# Side-chain mutations in a minibinder against SCD2

The target was coiled-coil domain-containing protein SCD2 from Pentapetalae, possibly a single domain of it.

Target sequence: MDGFGNVFQACSTCIAELSLEEAEDVSFKESWLTYFWRRAKVHGVEEDIAEDRLHFWISRSATSPTSHDAVDVERGLTELRKLGIEQQIWEASRREIDQSSSLPVQYSGEEEDTTL

Starting binder sequence: PSKKERAIEQGEKLLKEYKKVKKNEGNPFLFMKAVNFGDVVKDAARAAKLSRMKSLKNLRKEFMKLAASDDEEKAMKRAIKAAKQVIKDLKKA

Folding the sequences together gives this model.
Amino acid sequence: MDGFGNVFQACSTCIAELSLEEAEDVSFKESWLTYFWRRAKVHGVEEDIAEDRLHFWISRSATSPTSHDAVDVERGLTELRKLGIEQQIWEASRREIDQSSSLPVQYSGEEEDTTL
Amino acid sequence: PSKKERAIEQGEKLLKEYKKVKKNEGNPFLFMKAVNFGDVVKDAARAAKLSRMKSLKNLRKEFMKLAASDDEEKAMKRAIKAAKQVIKDLKKA
């Protein structure tokens, strides 16, 4: 057959473990989640949630990632998107800069705003 | 259609957007572009079987420092410098 027959066994037995590459990816995404929530806190966006999420992701990034963390980072990135945190941070930062202008934030051109 | 070429393009796009953000003219997509950049760099490094992990690991480390630091401007400059190194390493590979 092939050499892939034991993949499910490894998952069921060591479901909490990630390969080195997977762990590095999770850590990278944790650093971005931390960054986004810190920016939200700094700009007064969703402060209660931002405080809780910032503490959560700092804590998770201090330990070795597990497969559970891999799911959690994707869920966390989805949460950021659903809550519109990126757009709210942008709007707040623009208010701090544009003294004489209040330009509404528009999320048109999804291709430019989304990942590839 | 090289994964390496895609990663370089995403990195240069990130740097272009950073210039706009530094002038307070950028848009918020910079943060999500950085996440996307990390994904494409990971794929490129895996395909090339290179030590891309060193510069990518350093980039992640610098963003961790940014998240923990009150000196956001300085930490951001360091993070962008790390992104430039990742792009440079991809071009060498």

All structures and binding outcomes were computed, and none came from measurement.

## Phe29 to Ile

Phe29, in binder helix 2, only grazed target Glu86. The Ile variant was predicted to leave the binder about as able to bind the target. Ile29 rested against target Trp90 with no evident benefit, and the starting binder remained the parent sequence.

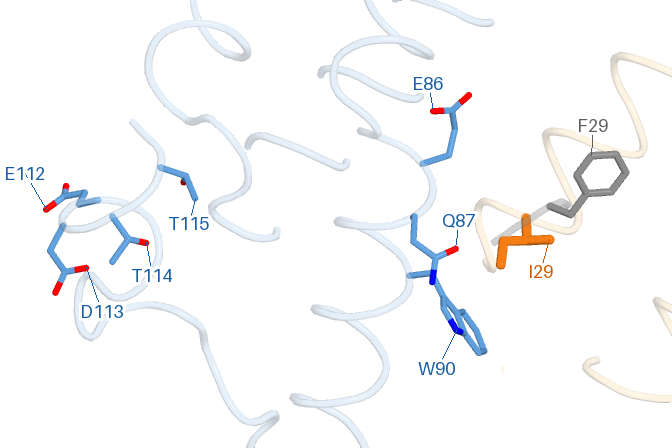
Phe29 (gray) to Ile (orange), with target residues in blue, including Glu86, Gln87 and Trp90. These views use one predicted model apiece and draw its polar contacts as dashes; the text follows the consensus of the predictions, so the two can differ.

## Phe31 to Val

Phe31, in helix 2, lay against target Trp32, Tyr35 and Phe36. The Val variant was modelled as roughly as good a binder as the parent sequence, and was not kept. The binder shifted and Val31 reached only Trp32 and Tyr35, suggesting that a ring was dispensable here.

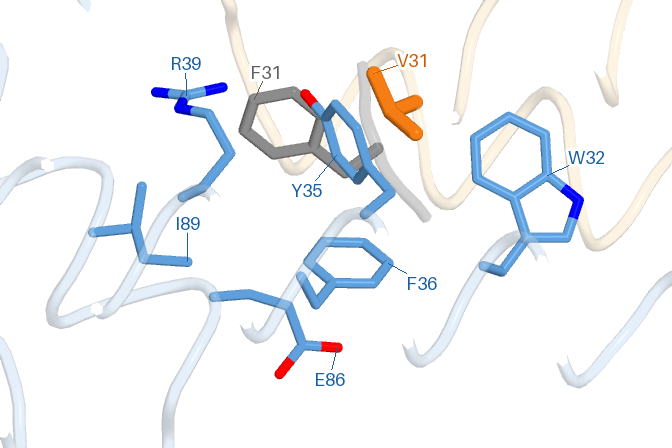
Phe31 to Val, with target Trp32, Tyr35 and Phe36.

## Asp39 to Met

Asp39, in helix 2, formed a salt bridge with target Lys29 but sat near the like-charged target Asp25. With Met, predicted association was strongly favored, and this design became the parent sequence. Met39 packed against target Phe28, and the repositioned binder gained backbone hydrogen bonds from Gly26 to target Arg39 and Ser93. Relieved repulsion and added nonpolar contact probably outweighed the salt bridges lost here and elsewhere.

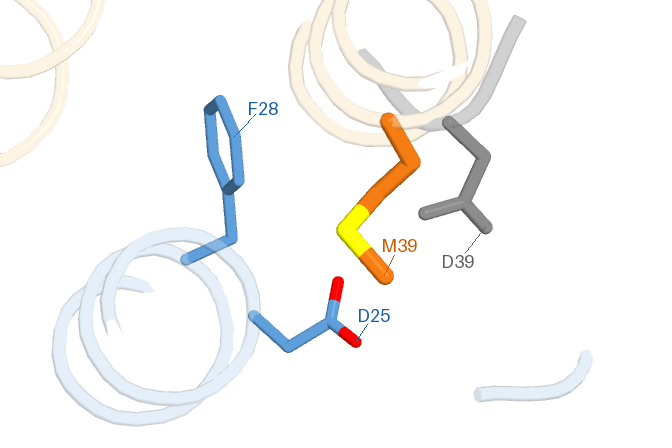
Asp39 to Met, with target Asp25 and Phe28 and the old binder overlaid on the new pose.

## Met39 to Gly and Glu72 to Asp

Met39 touched target Phe28, while Glu72, in helix 4, hydrogen-bonded to target Tyr35 and paired with target Arg38. The double variant's predicted grip was far looser, and it was dropped. The binder moved, and neither new residue held a lasting contact. Gly removes packing surface and destabilizes helices, a plausible cause, although this design did not separate the mutations.

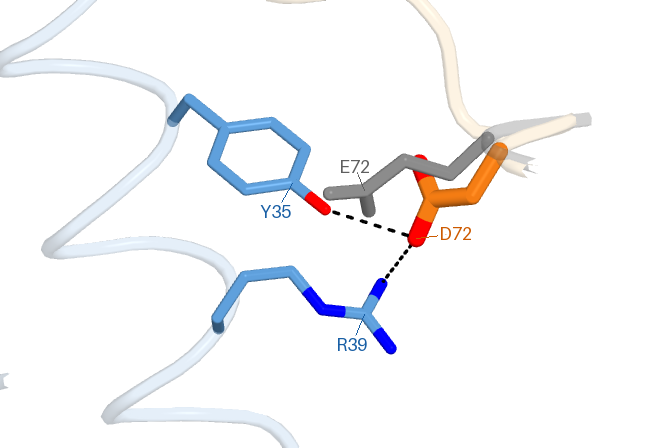
Glu72 to Asp, overlaid on the new pose, with target Tyr35 and Arg39.

## Met64 to Leu

Met64, in helix 3, contacted target Glu30, Ser31, Thr34 and Ser61. Set against the parent sequence, the Leu variant's computed binding was far inferior, and it was discarded. Leu64 merely brushed Ser31, perhaps because its shorter, branched side chain could not follow this surface.

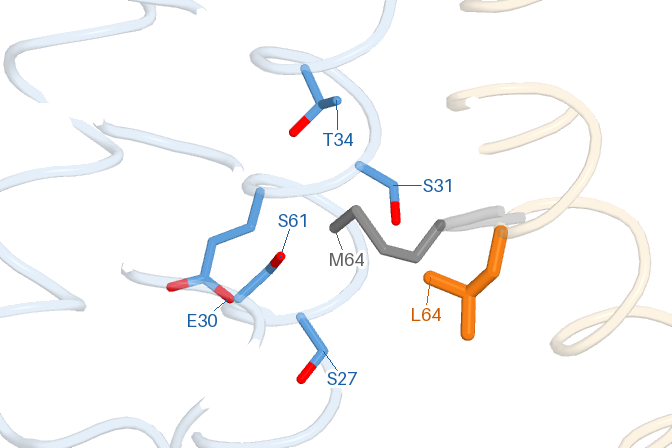
Met64 to Leu, with target Glu30, Ser31, Thr34 and Ser61.

## Phe29 to Leu and Phe63 to Val

Phe29 now rested on target Trp90, and Phe63, in helix 3, on target Phe28. Together, the mutations were expected to leave the binder much less able to bind, and neither was kept. In a shifted pose, Leu29 only skimmed Trp90 while Val63 still met Phe28. Reduced bulk at either site may have been responsible.

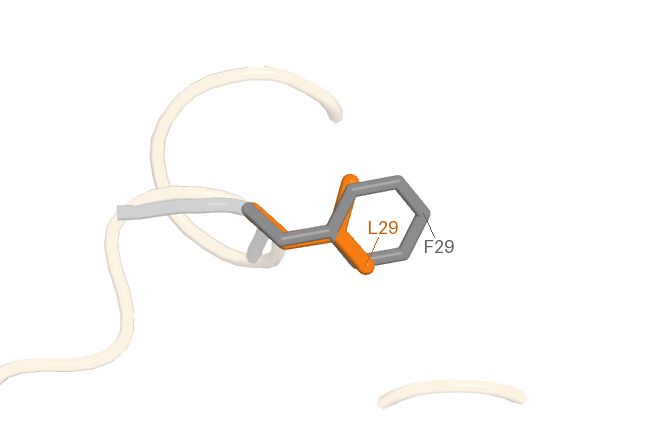
Phe29 to Leu, overlaid on the new pose, with no target residue near enough to draw.

## Gly26 to Gln and Phe63 to Tyr

Binder loop residue Gly26 made backbone hydrogen bonds to target Arg39 and Ser93, and Phe63 touched target Phe28. The variant was predicted to be a far worse binder than the parent sequence, which was retained. Tyr63 added contact with target Trp32, but the binder moved and Gln26 lost Ser93. A less flexible loop or a poorly accommodated hydroxyl could have contributed.

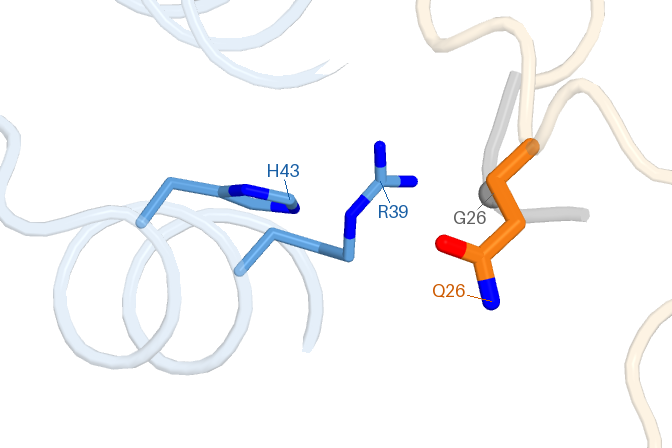
Gly26 to Gln, overlaid on the new pose, with target Arg39 and His43.

## Ser69 to Thr

Ser69, in a binder loop, hydrogen-bonded through its backbone to target Arg38. For the binder carrying Thr, modelled association was strongly disfavored, and the mutation was dropped. Thr69 had no stable contact, and Gly26 lost its bond to target Arg39. The added branch may have distorted the loop and displaced the binder.

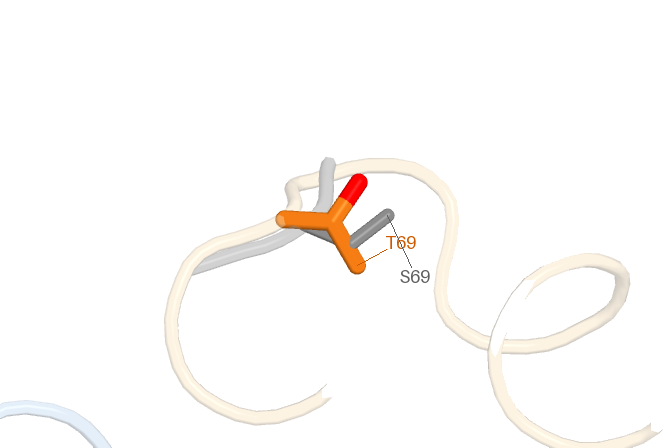
Ser69 to Thr, overlaid on the new pose, with no target residue in drawing range.

## Gly38 to Phe

Gly38, in helix 2, scarcely reached target Phe28. The Phe variant's predicted grip was tighter, and it became the parent sequence. Phe38 packed against Phe28, probably filling empty space. The binder also resettled, giving up contacts with target Ser93 and gaining others with target Glu86 and Trp90.

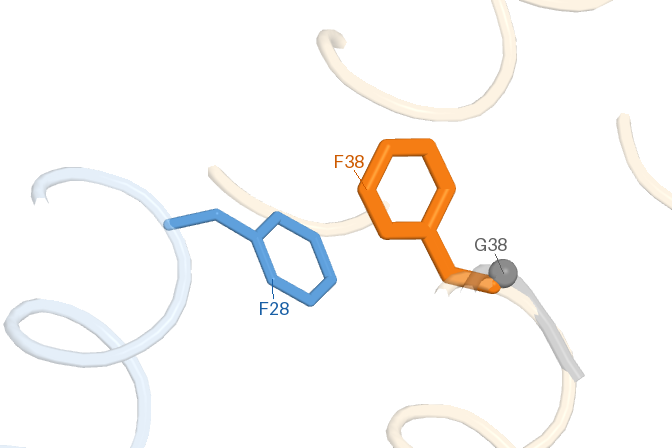
Gly38 to Phe, overlaid on the new pose, with target Phe28.

## Arg46 to Lys

Arg46, in helix 2, formed salt bridges with target Glu21 and Asp25. Compared with the parent sequence, the Lys variant's computed binding was inferior, and it was not kept. Lys46 held neither partner, suggesting that the reach and broad guanidinium group of Arg mattered beyond its charge.

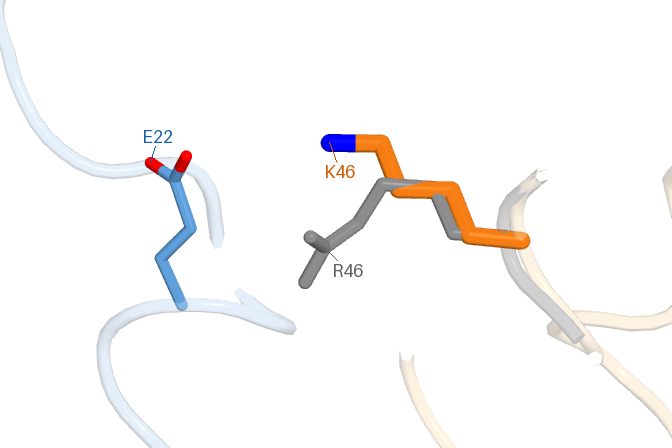
Arg46 to Lys, overlaid on the new pose, with target Glu22.

## Val35 to Arg

Val35, in helix 2, sat against target Trp32. Arg was predicted to leave the binder far less able to bind, and was discarded. Arg35 kept that contact and formed a salt bridge with target Glu86, but the binder shifted. Placing a long, charged side chain on this nonpolar surface likely cost more than the bridge returned.

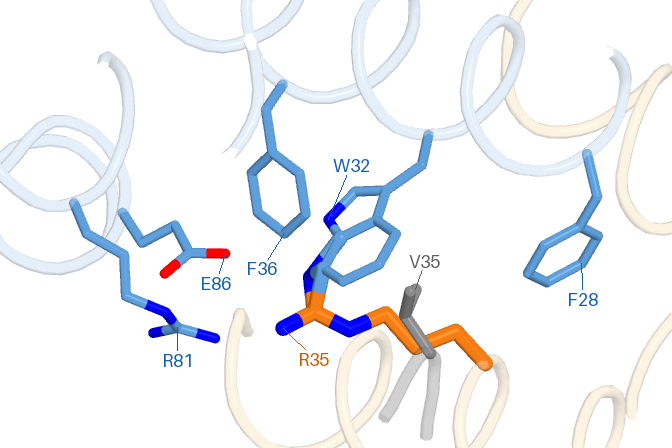
Val35 to Arg, with target Phe28, Trp32, Phe36, Arg81 and Glu86.

## Phe63 to Met

Phe63 contacted target Phe28 and made a backbone hydrogen bond to target Trp32. The Met variant was modelled as a better binder and became the parent sequence. Met63 preserved these interactions and also packed against Trp32, possibly because its flexible chain fitted both rings.

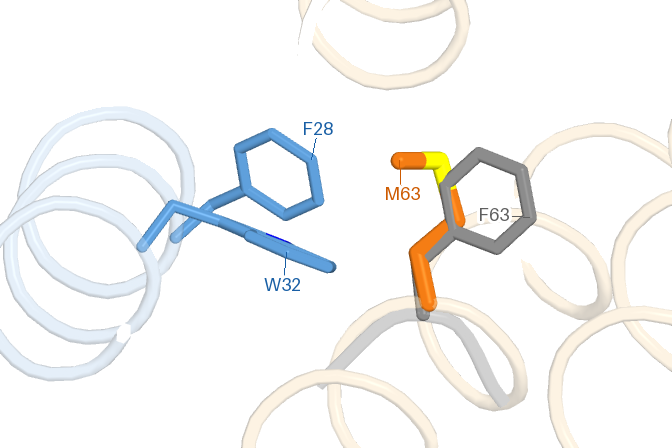
Phe63 to Met, with target Phe28 and Trp32.

## Glu72 to Asp

Glu72 touched and hydrogen-bonded to target Tyr35. With Asp, predicted association was on par with the parent sequence, which was retained. Asp72 lost contact, but binder Asp71 bonded to Tyr35, perhaps compensating. This pointed to Gly39 as the cause of the earlier double variant's loss, although the parent sequence had since changed.

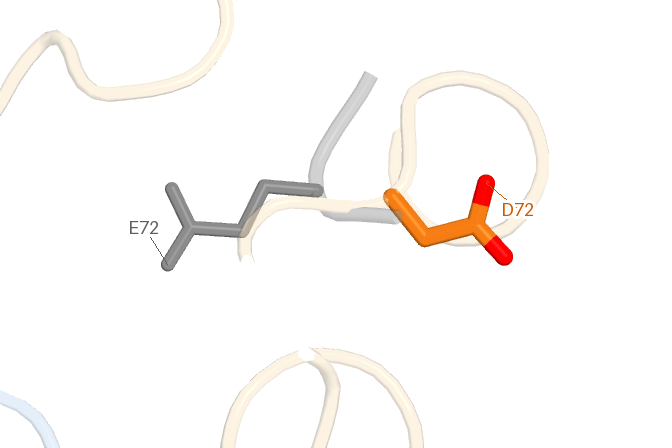
Glu72 to Asp, overlaid on the new pose, with no target residue close enough to show.

## Met32 to Tyr and Arg60 to Met

Met32, in helix 2, lay against target Phe36 and Glu86, while Arg60, in helix 3, hydrogen-bonded to the backbone of target Glu24. The variant's modelled grip was much looser, and it was dropped. The binder shifted, Tyr32 only grazed those partners, and Met60 touched target Glu24 and Phe28 without the hydrogen bond. Either change could explain the loss.

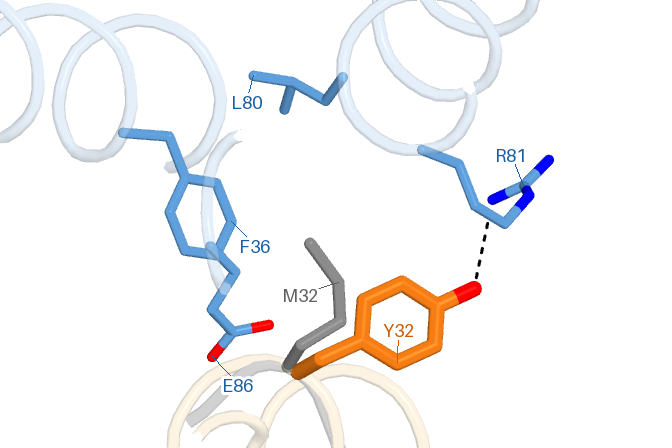
Met32 to Tyr, with target Phe36, Leu80, Arg81 and Glu86.

## Phe31 to Met

Phe31 now contacted target Trp32 and Tyr35. Set against the parent sequence, the Met variant's predicted binding was essentially indistinguishable, and it was not kept. Met31 also reached target Phe36, but the position appeared to accept various nonpolar side chains equally.

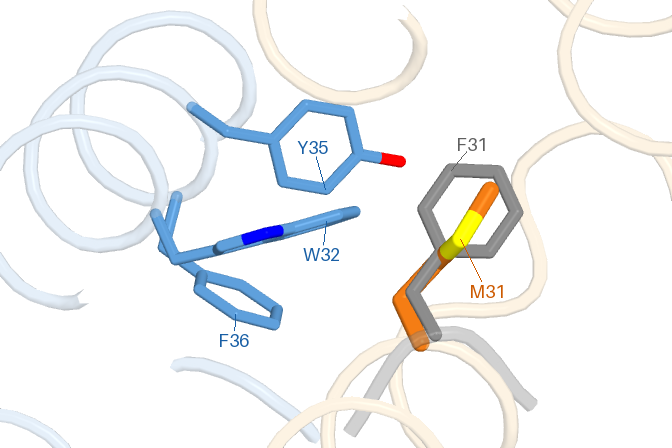
Phe31 to Met, overlaid on the new pose, with target Trp32, Tyr35 and Phe36.

## Glu72 to Gln

Glu72 still rested on target Tyr35 and hydrogen-bonded to it. Gln was expected to leave the binder about as able to bind, and the parent sequence stood. Gln72 preserved the hydrogen bond, suggesting that the charge was unnecessary.

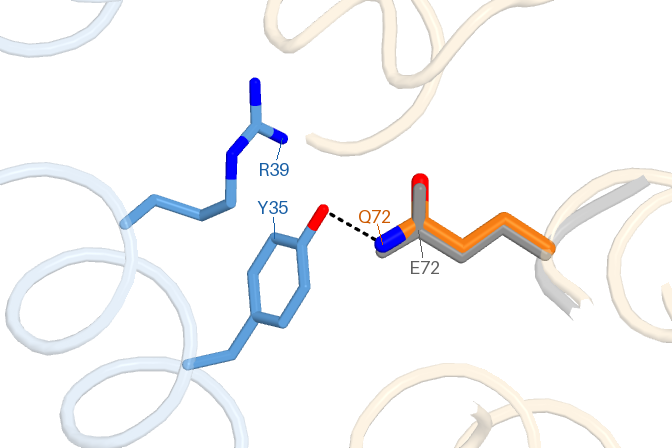
Glu72 to Gln, overlaid on the new pose, with target Tyr35 and Arg39.

## Ala67 to Met

Ala67, in helix 3, touched target Ser31 and Trp32, and its backbone hydrogen-bonded to target Arg38. The Met variant was predicted to be about as good a binder as the parent sequence, and was not adopted. Met67 added contacts with target Phe28 and Tyr35, possibly offset by losses such as the salt bridge from binder Lys42 to target Glu21.

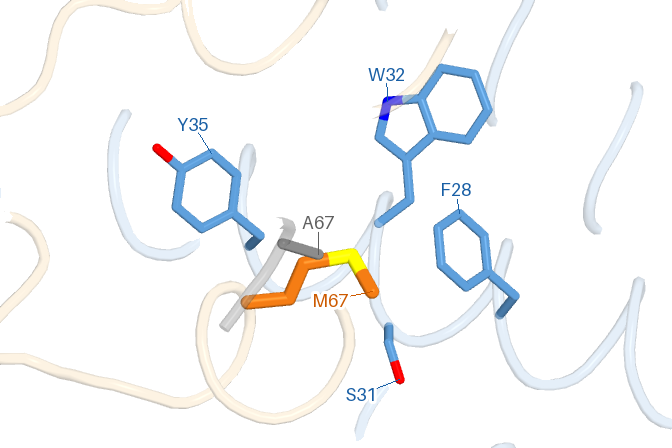
Ala67 to Met, with target Phe28, Ser31, Trp32 and Tyr35.

## Val35 to Leu and Met39 to Leu

In helix 2, Val35 contacted target Trp32, and Met39 now lay against target Lys29 and Leu77. For the binder carrying both mutations, computed association was favored over the parent sequence, and both were kept. Leu35 spanned target Phe28 and Trp32, while Leu39 retained only Lys29. Fuller coverage of the aromatic rings may have helped, but neither mutation was tested alone.

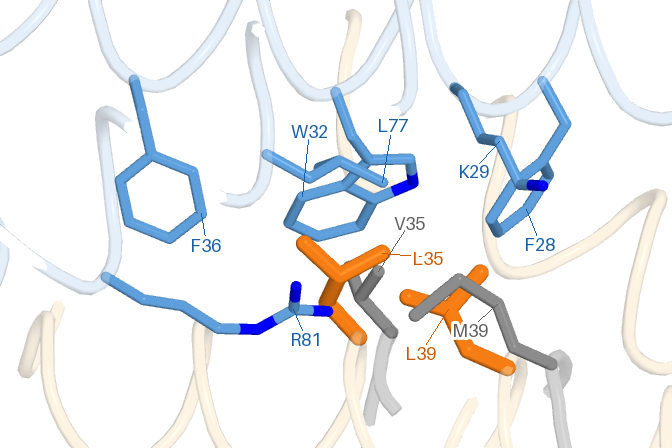
Val35 to Leu and Met39 to Leu, with target Phe28, Lys29, Trp32 and Leu77.

## The combined mutations

The best design carried Val35 to Leu, Gly38 to Phe, Asp39 to Leu and Phe63 to Met. It was predicted to bind far better than the starting binder, with a confidently modelled interface.

Final binder sequence: PSKKERAIEQGEKLLKEYKKVKKNEGNPFLFMKALNFFLVVKDAARAAKLSRMKSLKNLRKEMMKLAASDDEEKAMKRAIKAAKQVIKDLKKA

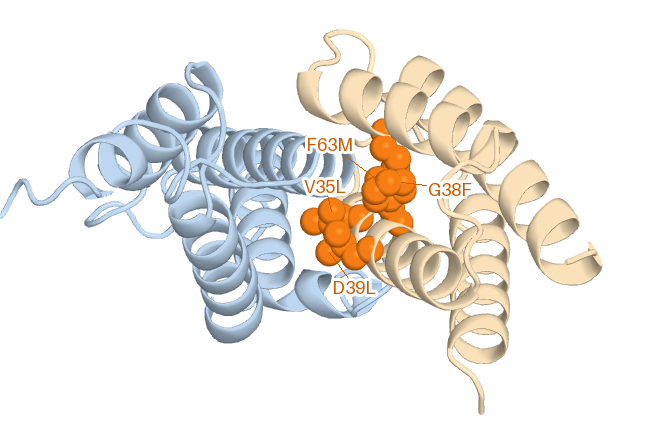
The final complex, with the target pale blue, the binder pale orange and side chains differing from the start as orange spheres.

The predictions favored nonpolar coverage of target Phe28 and Trp32, supplied by binder Leu35, Phe38 and Met63, with Met or Leu rather than Asp at neighboring position 39. Met was preferred to Leu at binder position 64, beside target Ser31, and Arg to Lys at position 46, facing the acidic target Glu21 and Asp25. Binder positions 29, 31 and 67 each tolerated another nonpolar side chain, and position 72 accepted Asp or Gln.

The predictions argued against charge at binder positions 35 and 39, even where a salt bridge formed, and against Thr in place of loop residue Ser69. They also favored keeping binder Gly26, Met32 and Arg60 and avoiding Gly39, Val63 and Tyr63, although that evidence came only from paired mutations.